Researcher: The site has a phenylalanine on a strand, with a tryptophan, an aspartate and a leucine-bearing loop around it. It belongs to a YCII domain-containing protein from a Rubrivivax bacterium, and the binder is a nanobody, numbered sequentially along its chain.

The target is: MKEFILFMYNDALNAEAANDGEKWDNYFSNLHATGRFDGGSFIGLGLKFQKGQADQMSETDMDGIIRVRAESMAEAKVFLIGNPTYEAGGTVEIRELPRDE

The starting nanobody is: QVQLQESGGGLVQAGGSLRLSCAASGNTSSIVIVGWYRQAPGKEREFVAGIQGDLPVYADSVKGRFTISRDNAKNTVYLQMNSLKPEDTAVYYCAARVRERFGRYWGQGTQVTVSS

In silico complex, binder last:
Amino acid sequence: MKEFILFMYNDALNAEAANDGEKWDNYFSNLHATGRFDGGSFIGLGLKFQKGQADQMSETDMDGIIRVRAESMAEAKVFLIGNPTYEAGGTVEIRELPRDE
Amino acid sequence: QVQLQESGGGLVQAGGSLRLSCAASGNTSSIVIVGWYRQAPGKEREFVAGIQGDLPVYADSVKGRFTISRDNAKNTVYLQMNSLKPEDTAVYYCAARVRERFGRYWGQGTQVTVSS
């Protein structure tokens, strides 16, 4: 079983739906029930650092992350169902987190 | 649960200054981040400045000219905009992130117009 990370962006067309706490509570409740949820966090403000360069603001529109286990990318896509960002027309990016162990 | 109201926009000459205010109401104790965003005609909304606790963060295009600050007693965040340029012309939106929630609560926006 592989690990995937979902990145939620703040570009939803329906901001009220994307921010709906009850929808998020239901989504996480369903994630927990699958036994495949590995944790998540919202993402705050940040700075970027590069040797020899002035500090820069992180300009990402990324709101948070969710980690899940699935057999494939196709199976990982199932976690878009009921995801409030996705259902509200926002962007959810899925990437595999390669595992050595 | 959180409502935001912007004020302080208007028309100003290049080189001038404006101070925007973002007043929060409702469940304000849950707010962890307040940010300012702007959208010029025909462009995507872009981040301008934000504050989390006492950490201010600025977009490169406004760094050194804009200052974000917070008055917790008034539940208000300010954006002091100095040395304004025509390219700063946009609708400015205040946004808040609340504890343990994804997404943002948005204000209605306030127009800033900088004339040459």
């Amino acid at each position: 079983m592989k690990e995937f990370i979902l990145f939620m962006y703040n570009d939803a067309l329906n901001a009220e739906a994307a921010n709906d706490g009850e929808k998020w509570d239901n989504y996480f409740s369903n994630l927990h029930a699958t036994g495949r949820f590995d944790g998540g966090s919202f993402i705050g403000l940040g700075l970027k650092f590069q040797k020899g360069q002035a500090d820069q603001m992180s300009e990402t529109d990324m709101d948070g992350i969710i980690r899940v286990r699935a057999e494939s990318m196709a199976e990982a896509k199932v976690f878009l169902i009921g995801n409030p960002t996705y259902e509200a027309g926002g962007t959810v990016e899925i990437r595999e987190l390669p595992r050595d162990e | 649960q959180v409502q935001l109201q912007e004020s302080g926009g208007g028309l100003v000459q290049a080189g001038g200054s404006l101070r925007l205010s973002c007043a929060a109401s409702g469940n304000t104790s849950s707010i962890v981040i307040v940010g300012w965003y702007r959208q010029a005609p025909g462009k995507e909304r872009e981040f301008v400045a934000g504050i989390q606790g006492d950490l201010p963060v600025y977009a490169d295009s406004v760094k050194g000219r804009f200052t974000i600050s917070r008055d917790n007693a008034k539940n208000t965040v300010y954006l002091q905009m100095n040395s304004l340029k025509p390219e700063d012309t946009a609708v400015y939106y205040c946004a808040a992130r609340v504890r343990e929630r994804f997404g943002r609560y948005w204000g209605q926006g306030t127009q800033v117009t900088v004339s040459s």

How do the two meet?

Modeller: Every structure and binding effect here is inferred by computation, not observed. The binder's V32 and I33 in CDR1 rest on that phenylalanine, the target's F42. CDR2 and framework F47 cover the target's loop residues L45 and M57, while CDR3 reaches its W24 and D63.

Researcher: What happens with Y58N/R97K?

Modeller: That candidate comes out behind in the prediction, with no reliable pose. In CDR2, Y58 only grazes the target's M57. In CDR3, R97 lies against the target's F42, hydrogen-bonds to the backbone of I43 and D63, and forms a salt bridge with D63. Lysine keeps the charge but probably cannot reproduce the bonding of arginine's flat guanidinium group.

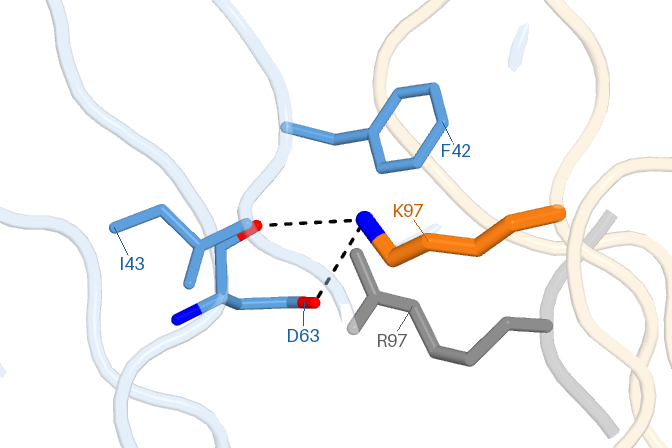
R97K is shown near the target's F42, I43 and D63, with the old side chain gray, the new one orange and target residues blue. Here and below, any dashes link polar atoms that lie close in one sampled model; a bond that most other predictions lack is treated as absent in the text.

Researcher: And R97L/F102T?

Modeller: Predicted affinity decreases, and the binding position becomes uncertain. Leucine cannot form R97's salt bridge. F102, also in CDR3, nestles among the target's W24, F28, S41, F42 and G64, a largely aromatic pocket that threonine may be too small to fill.

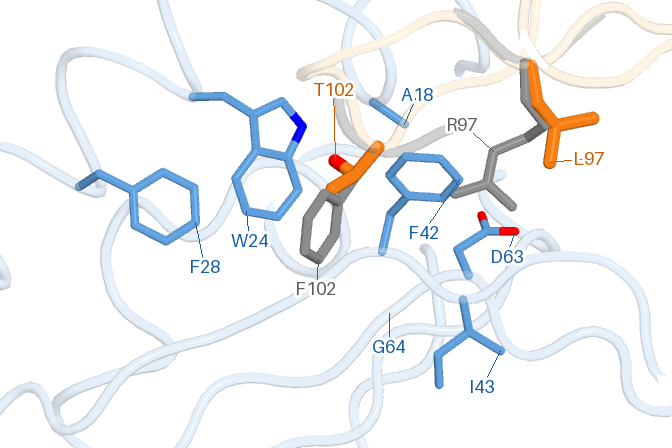
R97L/F102T is laid onto the earlier pose near the target's W24, F28, F42 and D63.

Researcher: How does F102E/R104H fare?

Modeller: The calculation disfavors it and settles on no convincing complex. Glutamate would bring charge into a greasy pocket. R104 in CDR3 touches the target's N10, hydrogen-bonds through its backbone to N19 and also pairs with D63, a salt bridge that a shorter, mostly neutral histidine is unlikely to keep.

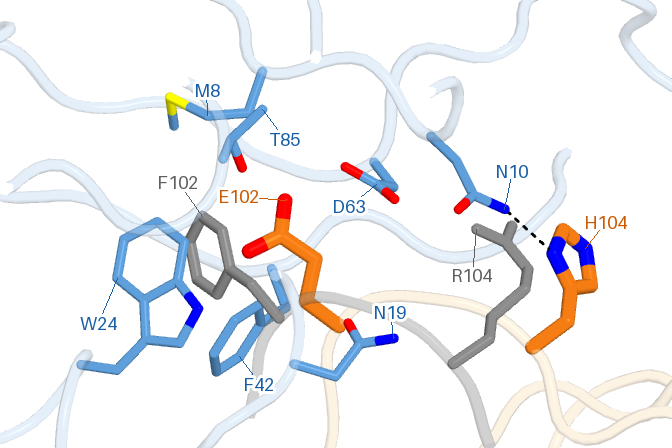
F102E/R104H appears with the target's N10, N19, W24, F42 and D63.

Researcher: What about V32H/R104K?

Modeller: It is less likely to bind, by the model, which cannot place it reliably. Histidine puts a polar ring where V32 meets the target's F42, and lysine may pair with D63 less well than arginine does. Either swap could be responsible.

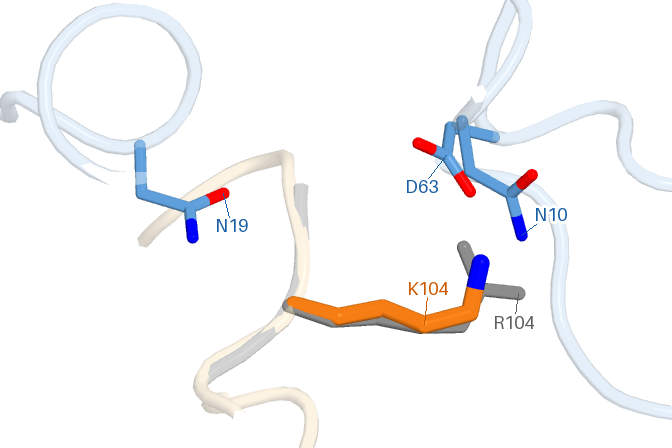
R104K is overlaid on the earlier pose beside the target's N10, N19 and D63.

Researcher: What does R97K/G103Q do?

Modeller: The modelled interaction gets weaker, with no dependable pose. G103 in CDR3 merely brushes the target's N19, so it has little contact to lose. R97K has now appeared in two losing pairs, which casts suspicion on it without clearing glutamine.

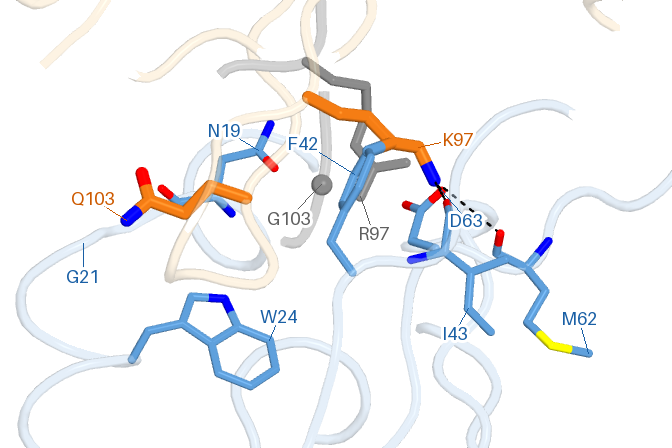
R97K/G103Q is drawn with the target's N19, G21, F42 and D63.

Researcher: How about A59M/Y105R?

Modeller: Predicted affinity is about unchanged, so the starting nanobody remains the working design. Position 59 in CDR2 only skims the target's M57 with either side chain, and position 105 in CDR3 has no lasting contact before or after. The binder's L55 picks up the target's L47, with no evident net benefit.

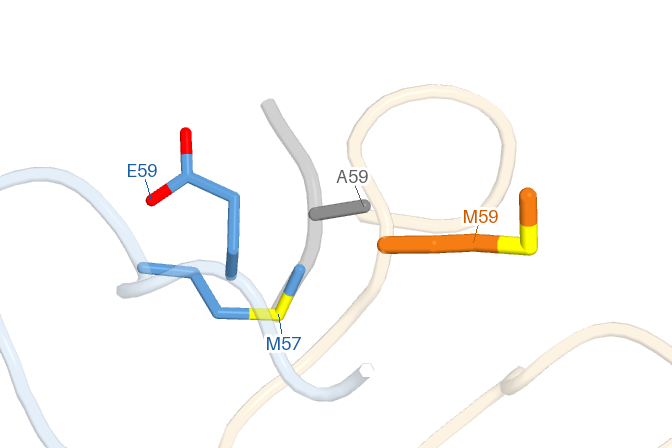
A59M is shown beside the target's M57 and E59.

Researcher: And Y58F/R97S?

Modeller: This pair falls behind in the prediction and has no trustworthy pose. Y58F just removes a hydroxyl at the edge of the interface. R97S seems the likelier cause, since serine is uncharged and too short to span the target's F42 and D63.

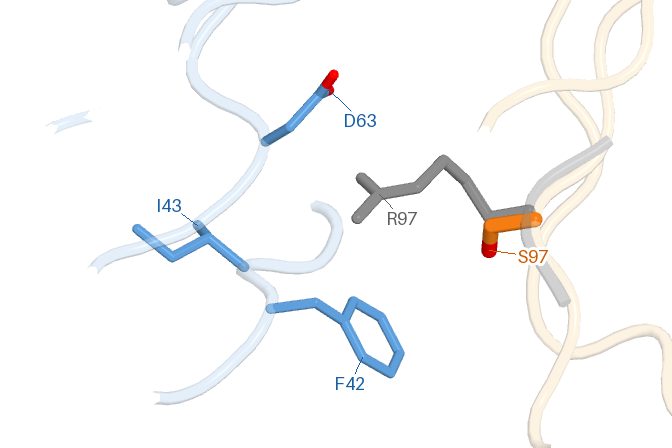
R97S is placed on the earlier pose near the target's F42, I43 and D63.

Researcher: Where does L55I/R97L land?

Modeller: The calculation disfavors it, leaving the docking unresolved. L55 in CDR2 has only a faint contact with the target's L45, and isoleucine is similar in size and character. Leucine at 97 might still cover the target's F42, but its side chain offers D63 neither charge nor hydrogen bonds.

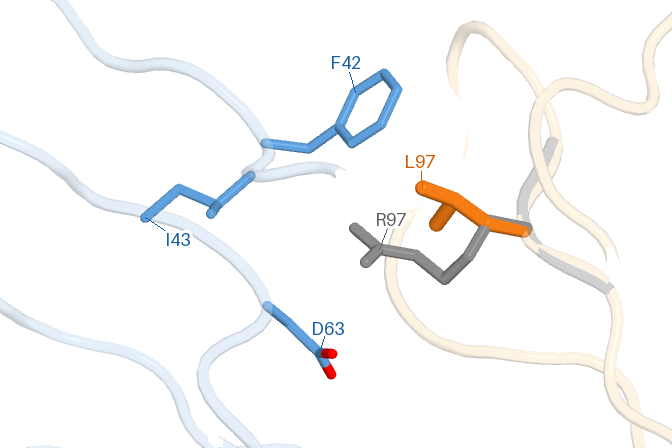
R97L is superimposed on the earlier pose with the target's F42, I43 and D63.

Researcher: What comes of I51V/Y105K?

Modeller: The prediction is essentially level, and neither swap is kept. Position 51 in CDR2 grazes the target's L45 either way, and 105 still finds no steady partner. Elsewhere, the binder's L55 and R104 gain packing on the target's L47 and N19, respectively, while its F47 loses the target's M57.

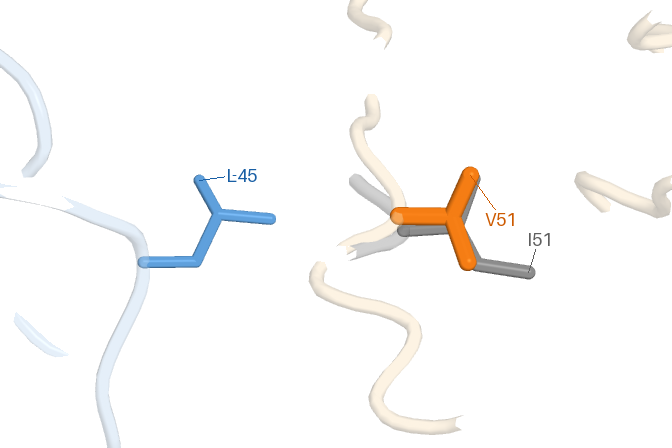
I51V is shown next to the target's L45.

Researcher: And R97Y/G103I?

Modeller: Predicted affinity drops, and no clear binding mode emerges. Tyrosine could stack on the target's F42 but cannot form a salt bridge with D63. Replacing glycine with branched isoleucine may also strain the loop.

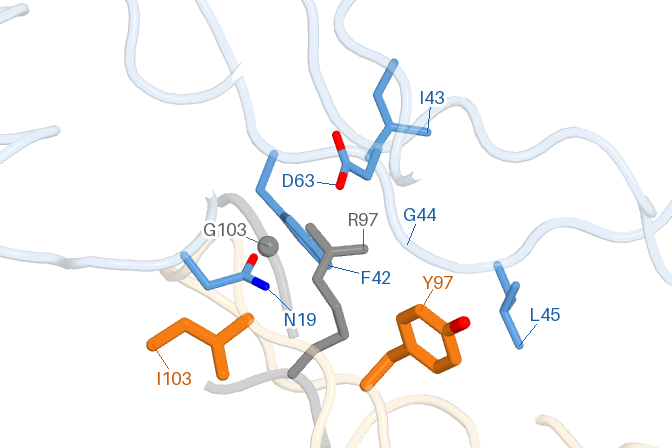
R97Y/G103I appears with the target's N19, F42, I43 and D63.

Researcher: What does the model make of F102Y/R104S?

Modeller: It rates the candidate less likely to bind and cannot position it with confidence. Tyrosine adds a hydroxyl in the pocket by the target's W24, while serine gives up R104's salt bridge with D63. That loss could be enough, so tyrosine's own effect is unknown.

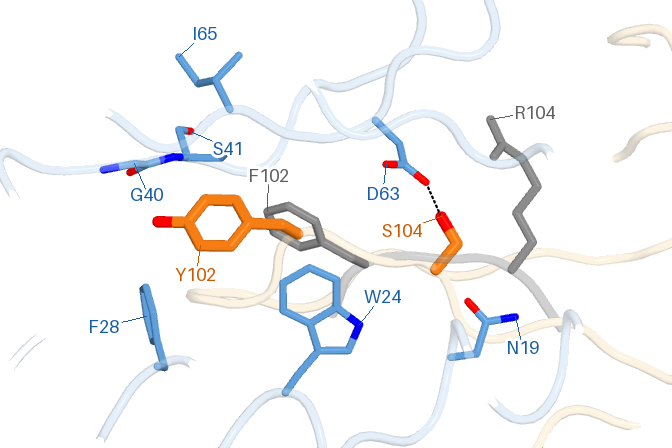
F102Y/R104S is drawn near the target's N19, W24, F28 and D63.

Researcher: How does R101K/G103N do?

Modeller: It comes out far ahead in the prediction and becomes the working design. In CDR3, R101 simply leans on the target's G21, whereas K101 forms a salt bridge with D25. N103 turns glycine's glancing contact into packing on the target's N19 and G21. Together they plausibly secure the loop against this helical region, though their shares cannot be separated. The binder's L55 also gains the target's L47, but it does so in the level candidates too.

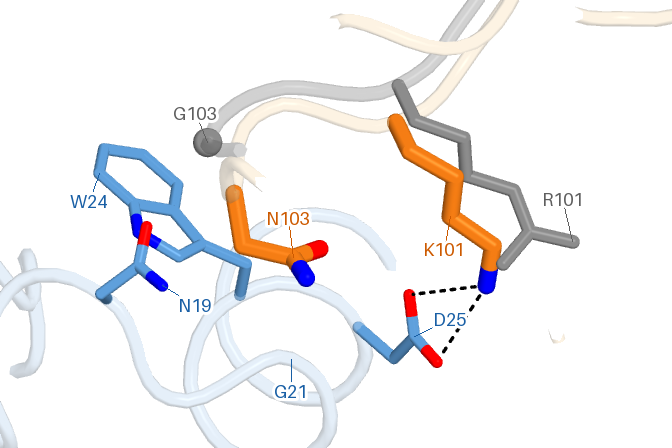
R101K/G103N is shown with the target's N19, G21, W24 and D25, the old binder laid onto the new pose.

Researcher: What about I33R/Y58W on that design?

Modeller: The modelled interaction gets much weaker, and the pose is no longer dependable. I33 fits against the target's F42, G44 and L45, a nonpolar surface probably ill suited to a long, charged arginine. Tryptophan adds bulk where Y58 hardly reaches M57, and may contribute.

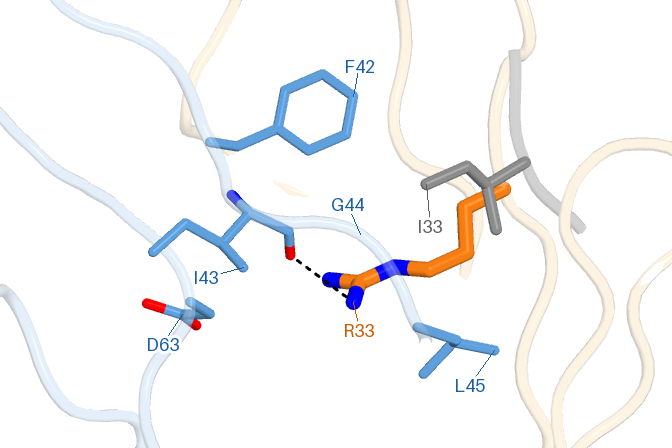
I33R is shown among the target's F42, G44, L45 and D63.

Researcher: And K101S/R104Q?

Modeller: Predicted affinity decreases sharply, with no credible pose. K101 pairs with the target's D25 and R104 with its D63, and neutral replacements can keep neither salt bridge. That suggests at least one of these charge pairs matters greatly.

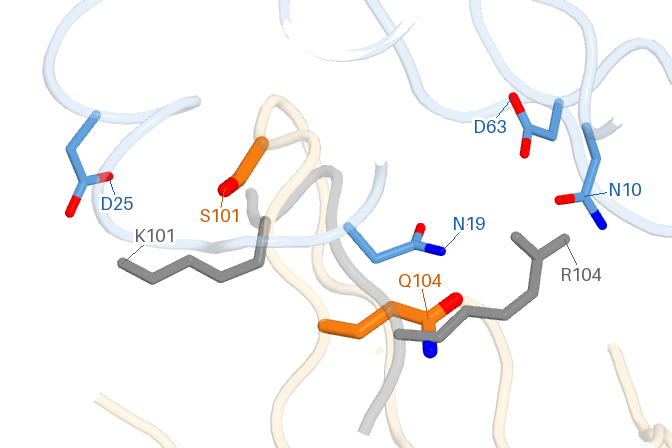
K101S/R104Q appears with the target's N10, N19, D25 and D63.

Researcher: What happens with A59V/F102M?

Modeller: The calculation favors it, and both swaps join the working design. V59 rests properly on the target's M57, which alanine only skims. M102 keeps the target's W24, F28, S41 and F42, but lacks the contacts with M8, G40 and G64 that F102 makes in the preceding design. A flexible, nonpolar chain evidently can occupy this pocket, though the gain could come from valine.

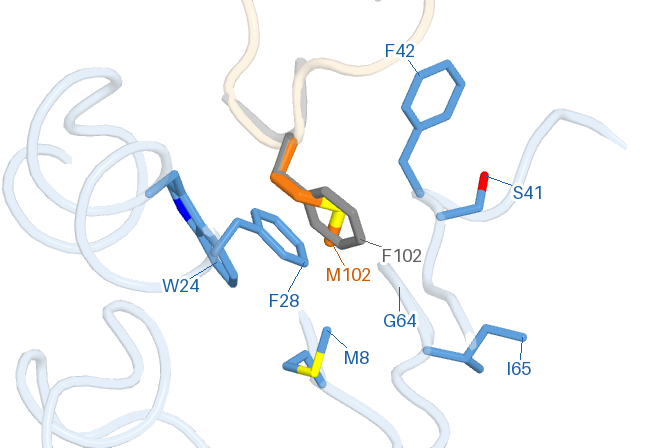
F102M is shown with the target's M8, W24, F28, S41, F42 and G64.

Researcher: And P56L/Y58H?

Modeller: The modelled interaction gets stronger, so both are carried forward. Their own contacts do not explain it: position 56 in CDR2 has no steady partner before or after, and 58 still only brushes the target's M57. Elsewhere, the binder's L55 gains packing on the target's L45, and R97 gains a hydrogen bond to D63's backbone. Removing proline may let CDR2 settle differently.

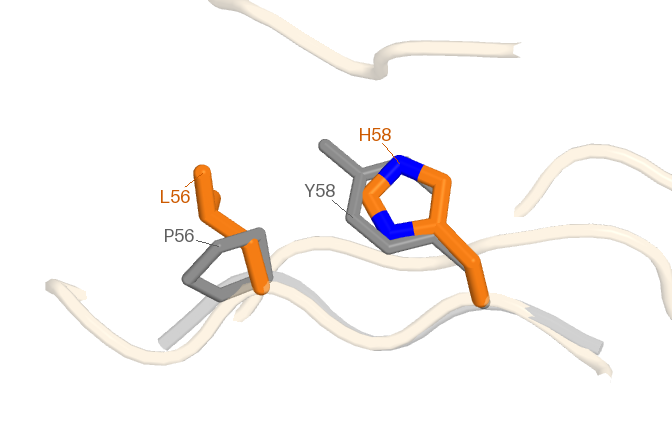
P56L/Y58H is shown with no target residue close enough to be drawn.

Researcher: Which design is best overall?

Modeller: This one, carrying P56L/Y58H/A59V/R101K/F102M/G103N. It is far ahead of the start in the prediction, with a confidently modelled interface.

Its sequence is: QVQLQESGGGLVQAGGSLRLSCAASGNTSSIVIVGWYRQAPGKEREFVAGIQGDLLVHVDSVKGRFTISRDNAKNTVYLQMNSLKPEDTAVYYCAARVREKMNRYWGQGTQVTVSS

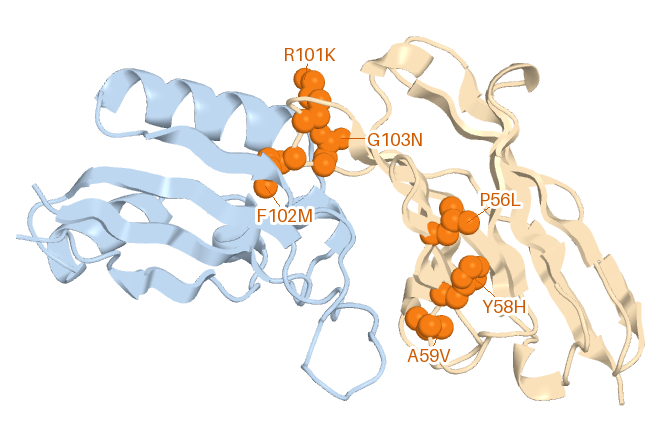
The whole final complex has the target in pale blue, the binder in pale orange and side chains that differ from the start as orange spheres.

Researcher: So what does this target want from a binder?

Modeller: The predictions favor arginines at binder positions 97 and 104 around the target's D63, lysine at 101 facing D25, and asparagine at 103 against N19 and G21. They favor a sizeable nonpolar residue at 102, methionine or phenylalanine, in the pocket of the target's W24, F28 and F42. The binder's V32 and I33 supply compact hydrophobic cover for F42. Its F47, L55, V57 and V59 cover the target's loop surface around L45 and M57, with Q52 hydrogen-bonding to L45's backbone. Leucine at 56 and histidine at 58 are favored together, perhaps indirectly.

The predictions argue against replacing either arginine, even with lysine, against charge at 33, and against small or charged residues at 102, while positive charge at 105 brings no apparent gain. All swaps come in pairs, so each single-position preference is an inference.